Nanobody design against a type II toxin-antitoxin system RelE/ParE family toxin from the Terrabacteria group

Target sequence: MYEIIFYDTADGKCPVQDFLDSLDSKFLAKTLRTIDLLETNGPLLREPYSKPLENGIFELRTKHGSDINRVFYFFIIGQKIILTNGIIKKTNKTPKSAIDLAKKYKTDYEWRHRNEQL

Starting nanobody, numbered sequentially along the chain: QVQLQESGGGLVQPGGSLRLSCAASGLTSIYYLMSWYRQAPGKERELVATTNNRGKVIQYADSVKGRFTISRDNAKNTVSLQMNSLKPEDTAVYYCNLLALGRGGVNEYWGQGTQVTVSS

Co-folded model of the target and the binder:
């Protein structure tokens, strides 16, 4: 079982929190259940719920009607999962800009926590 | 263990107001929703309003928009429902609900309920 952690920017913002706050209640509840599957399964979680992307970034996928949201995440040492940001798109294609943002947040997290993981 | 305690129910005349409160204890989740549901006799329990752990309003039922306001109180882990312009149709047992993302999954908690009666 893995520990879920929300990434915070250096100035204290939490993009995943802001994303979850933007969802209607049914979509939000479904998204929380999908995060629970990630906590339970960790790196074993597969399609349709999880897809590896690039640079150690994964996407967690939740479908509600014609909408799909995606929450990006990566693993760190100690059975921990860092959720970075989320988006909603009606298409199956994940925008490059959202992936680039997740990579930026992963780099920021790793730098600021470098003395904790070594 | 998470525990929810509702208060503030009672008898009120049509057009009156009541304020319900729900205090949560033992809550350590990184993300949670607090909601008010209501159930009238012979009817299904229905969602009234939802807010999150930051006080952001997520949803109101259409039947209460403009009359009810969900908010977090200055007291920690307390959520309130301000009910204005009450109608006989608002008569129900009101339940506090917590849906929390925590260790070992999503957990749902219910309060005991508080009676609201709107009657002349």
């Amino acid at each position: 079982m893995y520990e879920i952690i929300f990434y915070d920017t250096a100035d204290g913002k939490c993009p995943v929190q802001d994303f979850l706050d933007s969802l209607d209640s049914k979509f939000l509840a479904k998204t929380l259940r999908t995060i629970d599957l990630l906590e339970t399964n960790g790196p074993l979680l597969r399609e349709p719920y999880s897809k590896p992307l690039e640079n150690g970034i994964f996407e967690l996928r939740t479908k509600h009607g014609s909408d799909i949201n995606r929450v990006f995440y990566f693993f760190i040492i100690g059975q921990k999962i860092i959720l970075t940001n989320g988006i909603i798109k009606k298409t199956n294609k994940t925008p490059k800009s959202a992936i680039d943002l997740a990579k930026k947040y992963k780099t920021d997290y790793e730098w600021r926590h470098r003395n904790e993981q070594l | 263990q998470v525990q929810l305690q509702e208060s503030g129910g009672g008898l009120v005349q049509p057009g009156g107001s009541l304020r319900l409160s729900c205090a949560a204890s033992g809550l350590t989740s990184i993300y949670y929703l607090m909601s008010w549901y209501r159930q009238a006799p012979g009817k299904e329990r229905e969602l009234v309003a939802t807010t999150n752990n930051r006080g952001k309003v997520i949803q109101y039922a259409d039947s209460v928009k403009g009359r009810f306001t969900i908010s977090r109180d200055n007291a920690k882990n307390t959520v309130s429902l301000q009910m204005n312009s009450l109608k006989p149709e608002d008569t129900a047992v009101y339940y506090c609900n917590l849906l929390a993302l925590g260790r070992g999954g999503v957990n749902e908690y219910w309060g005991q309920g508080t009676q609201v009666t709107v009657s002349s």

The structures and binding effects described here, however plausible, were computed and not measured.

Candidate 1. The edits were I to G at position 30 in CDR1 and L to I at position 101 in CDR3. Binder I30 had rested on target strand residues I4 and F6, and binder L101 on target helix residues L32 and I35. The pair was predicted to make the nanobody bind worse, so the starting design remained the baseline. No reliable bound arrangement emerged. Glycine removed a hydrophobic side chain and isoleucine reshaped another, and either could have weakened the fit.

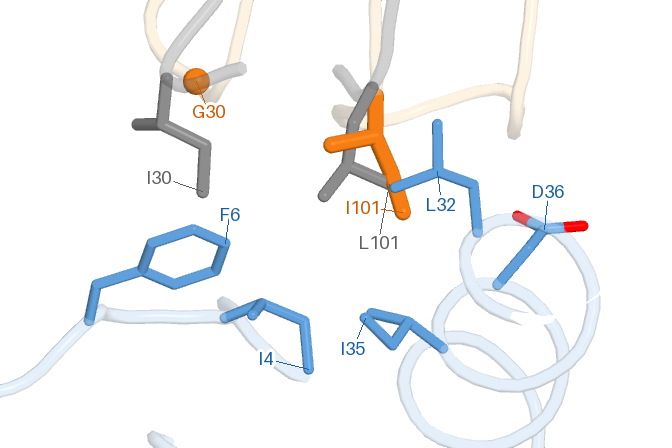
I to G at position 30 and L to I at position 101 near target I4, F6, L32 and I35, with old side chains gray, new ones orange and target residues blue. Dashes in these pictures mark polar contacts in a single prediction; the text goes by what most predictions agree on, which may be fewer bonds.

Candidate 2. The edit was N to P at position 52 in CDR2, where the asparagine had hydrogen-bonded to target D21. With it, the predicted hold on the target loosened greatly, and the edit was dropped. The binder's placement became uncertain. Proline cannot donate a hydrogen bond and also constrains the backbone, so it probably suited neither the aspartate nor the loop.

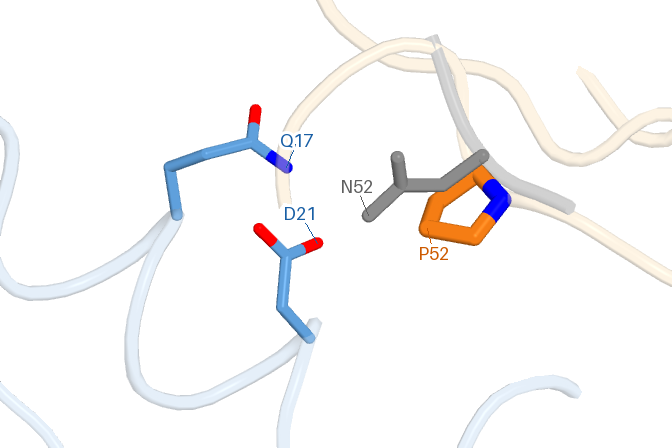
N to P at position 52, with target Q17 and D21.

Candidate 3. The edits were L to G at position 33 in CDR1 and N to V at position 52. Binder L33 had lain against target L28, and binder N52 had bonded to target D21. Once both were made, the binder was expected to grip far more loosely than the baseline, which stayed in place. Again there was no dependable model of the complex. Valine has no polar group to offer D21 and glycine has no side chain to cover L28, so either loss could have been responsible.

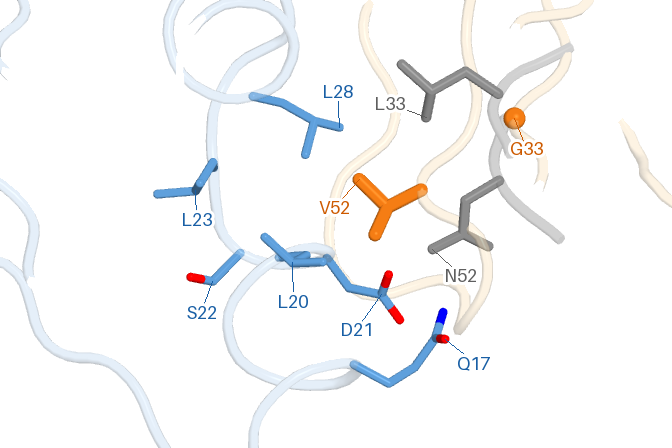
L to G at position 33 and N to V at position 52, laid onto the earlier pose, with target residues including D21 and L28.

Candidate 4. The edits were N to E at position 53 and R to N at position 54, both in CDR2. Binder N53 had hydrogen-bonded to target Q17, while binder R54 had leaned on Q17 and formed a salt bridge with target D18. The predictions rated the pair about neutral for binding, and the baseline was kept. Both new residues only grazed Q17. Elsewhere, binder L33 reached target L32, and binder T50 and Q59 gained hydrogen bonds to target S25, the latter to its backbone. These gains may have offset the losses.

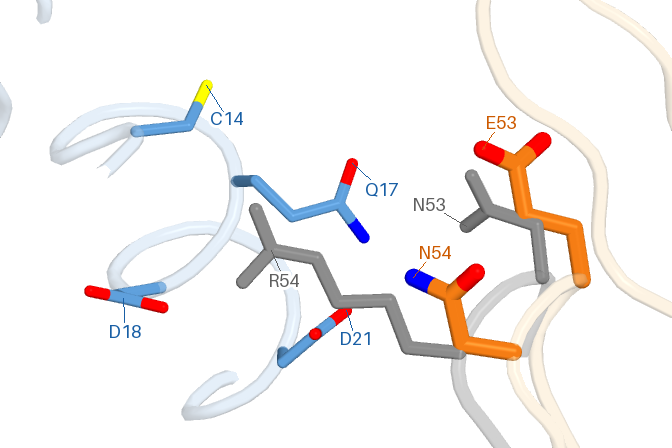
N to E at position 53 and R to N at position 54, with target Q17, D18 and D21.

Candidate 5. The edit was R to E at position 54, replacing the arginine that touched target Q17 and paired with target D18. It was predicted to make the nanobody bind far better, and this design became the baseline. Binder E54 only brushed Q17, and binder N53 lost its bond to that residue, while binder L33, T50 and Q59 gained the same contacts as in candidate 4. The contacts did not explain the size of the gain, particularly with an acid now near an aspartate. The salt bridge, at least, appeared dispensable.

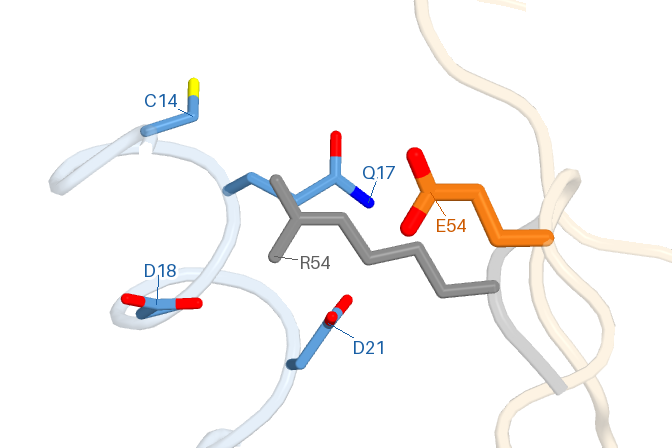
R to E at position 54, with target Q17, D18 and D21.

Candidate 6. The edits were I to W at position 30 and R to Y at position 103 in CDR3. Binder I30 had covered target I4 and F6, and binder R103 had touched target E3 and bonded through its backbone to target E39. With these edits, the modelled hold loosened sharply, and neither was kept. The complex could not be placed with confidence. Tryptophan may have been too bulky for the strand, or tyrosine may have lacked a charge useful among the target's acidic residues.

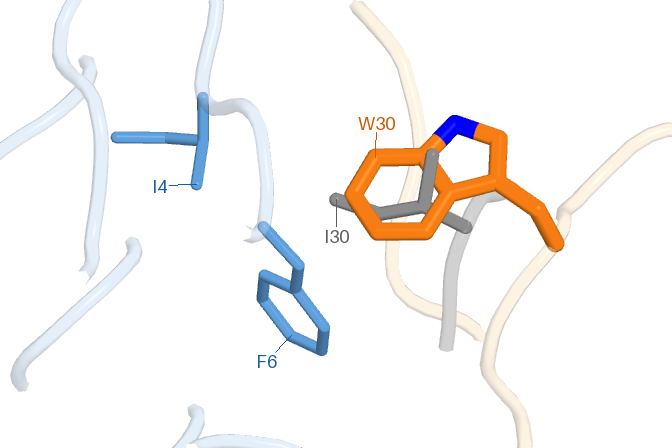
I to W at position 30, with target I4 and F6.

Candidate 7. The edits were N to S at position 52 and V to L at position 106 in CDR3. Binder N52 had bonded to target D21, and binder V106 had only skimmed target R33 and D36. Once they were made, the binder was expected to grip more tightly than the baseline, and both were carried forward. Serine preserved the bond to D21. Leucine settled against target L32, R33 and D36, with a backbone hydrogen bond to D36. Binder N53 and E54 engaged target Q17 more fully, while the recently gained bonds to target S25 and a contact between binder L99 and target A29 disappeared. Leucine's longer reach along the helix was a plausible cause, though neither edit was tested alone.

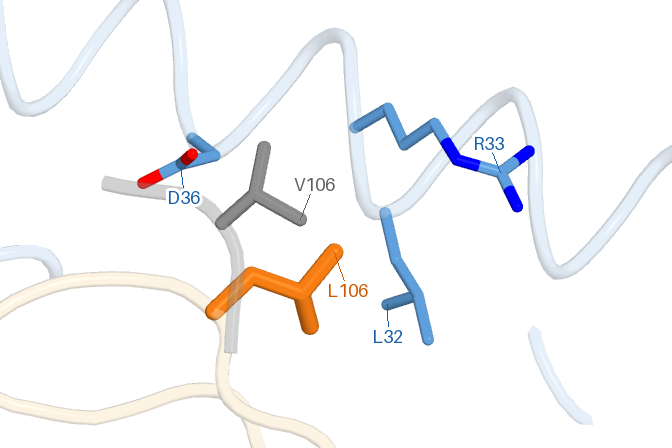
V to L at position 106, with target L32, R33 and D36.

Candidate 8. The edits were S to A at position 29 and L to V at position 33, both in CDR1. Binder S29 had made no lasting contact, and binder L33 had rested on target L28 and L32. The pair came out as a predicted winner for binding and entered the baseline. Binder A29 also stayed clear of the target, and V33 made only glancing contact with L28. Binder I58 shifted from target S25 to D24, binder Q59 moved its hydrogen bond to the backbone of S25, and binder L99 regained target A29. The smaller valine may have let its neighbours settle, but an effect of alanine on the loop could not be excluded.

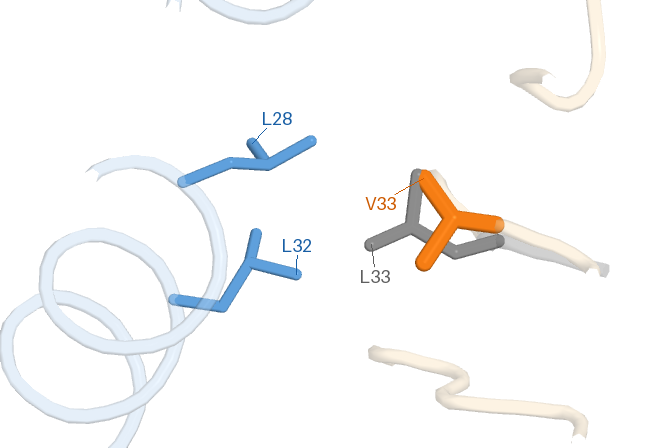
L to V at position 33, with target L28 and L32.

Candidate 9. The edits were I to A at position 30 and Y to F at position 31 in CDR1. Binder I30 had touched target I4 and F6. Binder Y31 had nestled among target F6, Q17, L20, L28 and L32 and hydrogen-bonded to D21. Together the edits were predicted to make binding far worse, and they were discarded. The binder adopted a different pose, with A30 off the target. Binder F31 kept most of the ring's neighbours but lost F6 and, lacking a hydroxyl, the bond to D21. Losing either the strand contact or that bond could have unseated the loop.

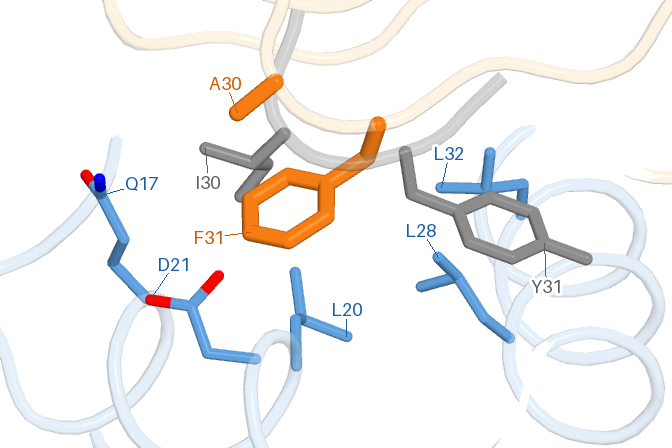
I to A at position 30 and Y to F at position 31, with the old binder laid onto the new pose and target Q17, L20, D21, L28 and L32 drawn.

Candidate 10. The edits were I to W at position 30 and S to H at position 52. Binder I30 had sat on target I4 and F6, and binder S52 had bonded to target D21. With both, the computed hold became much looser, and the baseline stood. Tryptophan still reached I4 and F6, but histidine lay against target L28 instead of bonding to D21. Binder I58 lost target D21, D24 and L28, although binder Q59 gained a bond to target S25. Histidine may have crowded CDR2, but tryptophan had now appeared in two weaker designs and could have shared the blame.

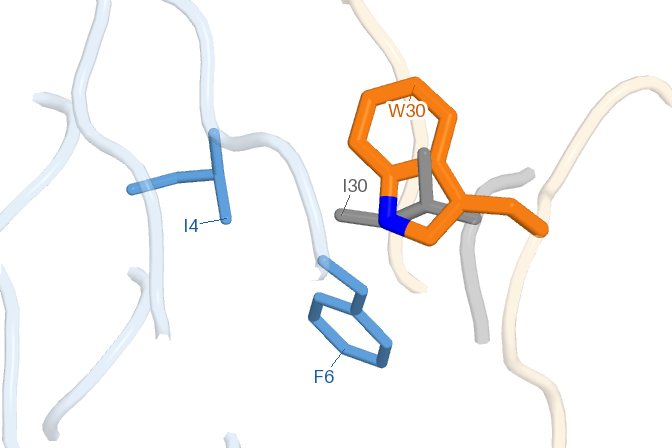
I to W at position 30, with target I4 and F6.

Candidate 11. The edits were R to Q at position 103 and G to S at position 105 in CDR3. Binder R103 had formed a salt bridge with target E3, and binder G105 had lightly touched target D36 and E39. Once they were made, the binder was expected to grip more loosely than the baseline, so neither was retained. Glutamine lost E3 and only grazed E39, while serine added no firmer contact. The missing positive charge was a likely reason, consistent with candidate 6, though serine may also have restricted the loop.

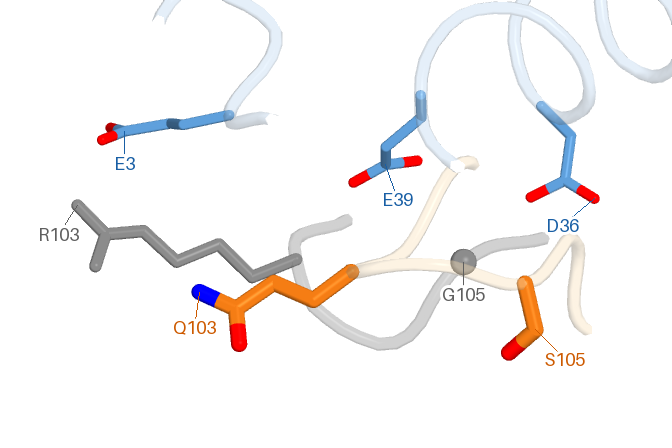
R to Q at position 103 and G to S at position 105, with target E3, D36 and E39.

Candidate 12. The edit was Y to Q at position 31, where the tyrosine had contacted target F6, Q17, L20, L28 and L32 and bonded to D21. It was a heavy loser for predicted binding and was dropped. No trustworthy bound structure resulted. Glutamine can form hydrogen bonds but has no broad ring to fill this largely hydrophobic site. Taken with candidate 9, this suggested that the site favored both ring and hydroxyl.

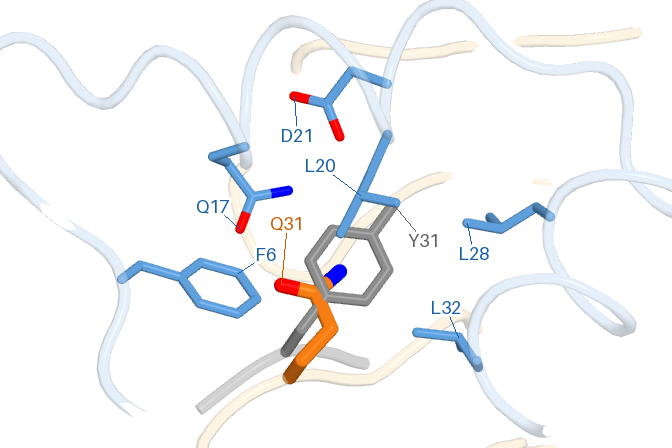
Y to Q at position 31, with target F6, Q17, L20, D21, L28 and L32.

Candidate 13. The edits were L to I at position 101 and G to Y at position 102 in CDR3. Binder L101 had lain against target I35 and D36, and binder G102 had just reached target E39. The pair was predicted to make the nanobody bind far worse, leaving the baseline unchanged. Isoleucine touched target L32 and I35, and tyrosine found no stable partner. New contacts from binder V33, T50 and G104 to target L28, S25 and E39, respectively, did not compensate. The loop may have needed glycine's flexibility, or isoleucine, also present in candidate 1, may have fitted the helix less well.

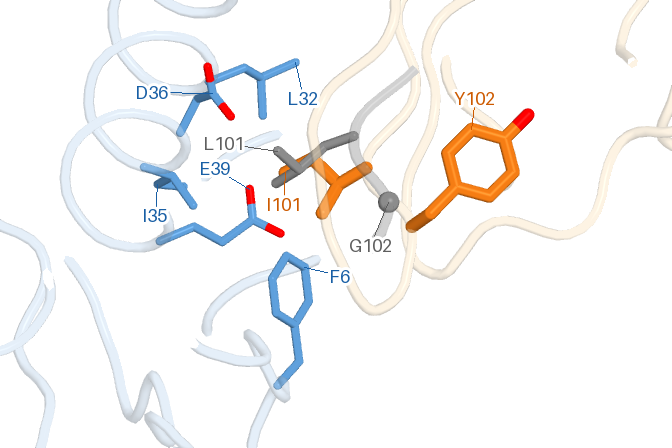
L to I at position 101 and G to Y at position 102, with target L32, I35, D36 and E39.

Candidate 14. The edit was I to T at position 58 in CDR2, where the isoleucine had spanned target D21, D24 and L28. With it, the predicted hold loosened greatly, and it was not kept. Threonine only skimmed target L23, D24 and S25. Binder K56 lost target D21 and binder Q59 lost its bond to the S25 backbone, though binder V33 gained target L28 and binder E54 now hydrogen-bonded to target Q17. The shorter, more polar side chain probably could not cover the same surface.

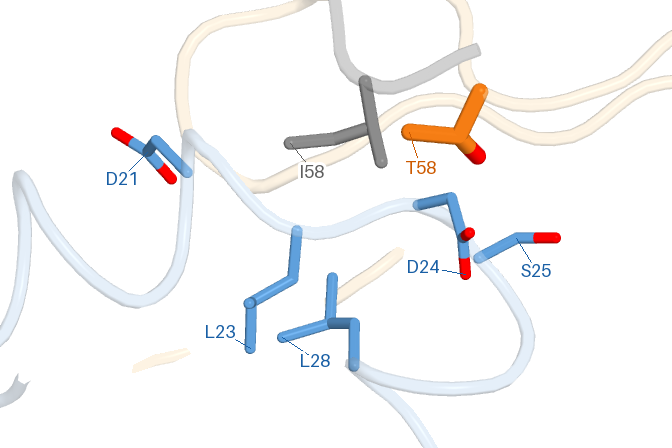
I to T at position 58, with target D21, L23, D24, S25 and L28.

Candidate 15. The edits were I to L at position 30 and I to V at position 58. Binder I30 had touched target I4 and F6, and binder I58 target D21, D24 and L28. Once both were made, the binder was expected to grip far more loosely than the baseline, and both were rejected. Leucine kept the strand contacts, but valine lost steady contact with the target. Binder R103 also drew back from target E3, while binder V33 and Q59 gained contacts with target L28 and S25. As with threonine, too little reach at position 58 was a plausible cause, although the leucine edit was not isolated.

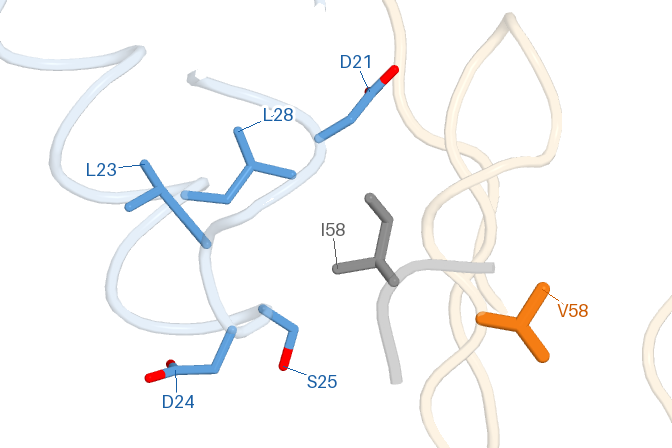
I to V at position 58, with target D21, L23, D24, S25 and L28.

Candidate 16. The edit was L to H at position 106, where the leucine had rested along target L32, R33 and D36 and bonded to D36 through its backbone. The predictions made it a heavy loser for binding, and it was discarded. Histidine made no lasting contact, and the pose shifted. Binder S52 and K56 lost target D21 and binder I58 lost target D24, while binder V33 and L99 moved onto target L28. A polar, rigid ring probably fitted this stretch of helix poorly, with effects reaching as far as CDR2.

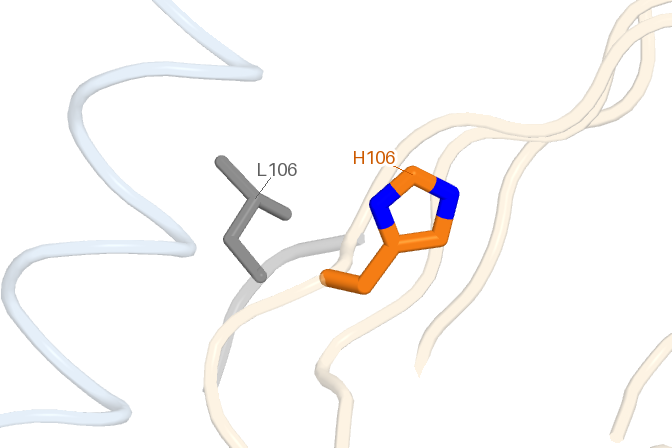
L to H at position 106, with the old binder laid onto the new pose and no target residue close enough to draw.

The best design overall was candidate 8, which had a confidently modelled interface and was predicted to bind far better than the start. It carried S to A at position 29, L to V at position 33, N to S at position 52, R to E at position 54 and V to L at position 106.

Final sequence: QVQLQESGGGLVQPGGSLRLSCAASGLTAIYYVMSWYRQAPGKERELVATTSNEGKVIQYADSVKGRFTISRDNAKNTVSLQMNSLKPEDTAVYYCNLLALGRGGLNEYWGQGTQVTVSS

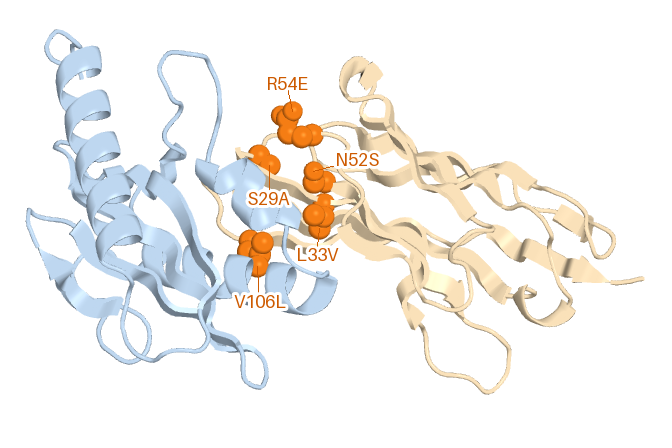
The whole final complex, with the target pale blue, the binder pale orange and side chains that differ from the start as orange spheres.

The predictions favored a binder that covered the target's hydrophobic helix and strand surface while bonding to the acidic residues around it. The clearest preferences, each supported by a single edit, were tyrosine at position 31 among target F6, L20, L28 and L32, isoleucine at 58 across target D21, D24 and L28, and leucine at 106 along target L32, R33 and D36. Position 52 favored a small hydrogen-bond donor for target D21, either serine or asparagine. Glutamate was preferred to arginine at 54, for reasons the contacts left unclear. Evidence from paired edits also favored keeping binder I30 on target I4 and F6, binder L101 on target I35, binder R103 beside target E3, and the glycines at 102 and 105. The changes to avoid, by these predictions, were removing the ring or hydroxyl at 31, shortening 58, putting histidine at 106, and giving 52 a side chain that lost the bond to target D21.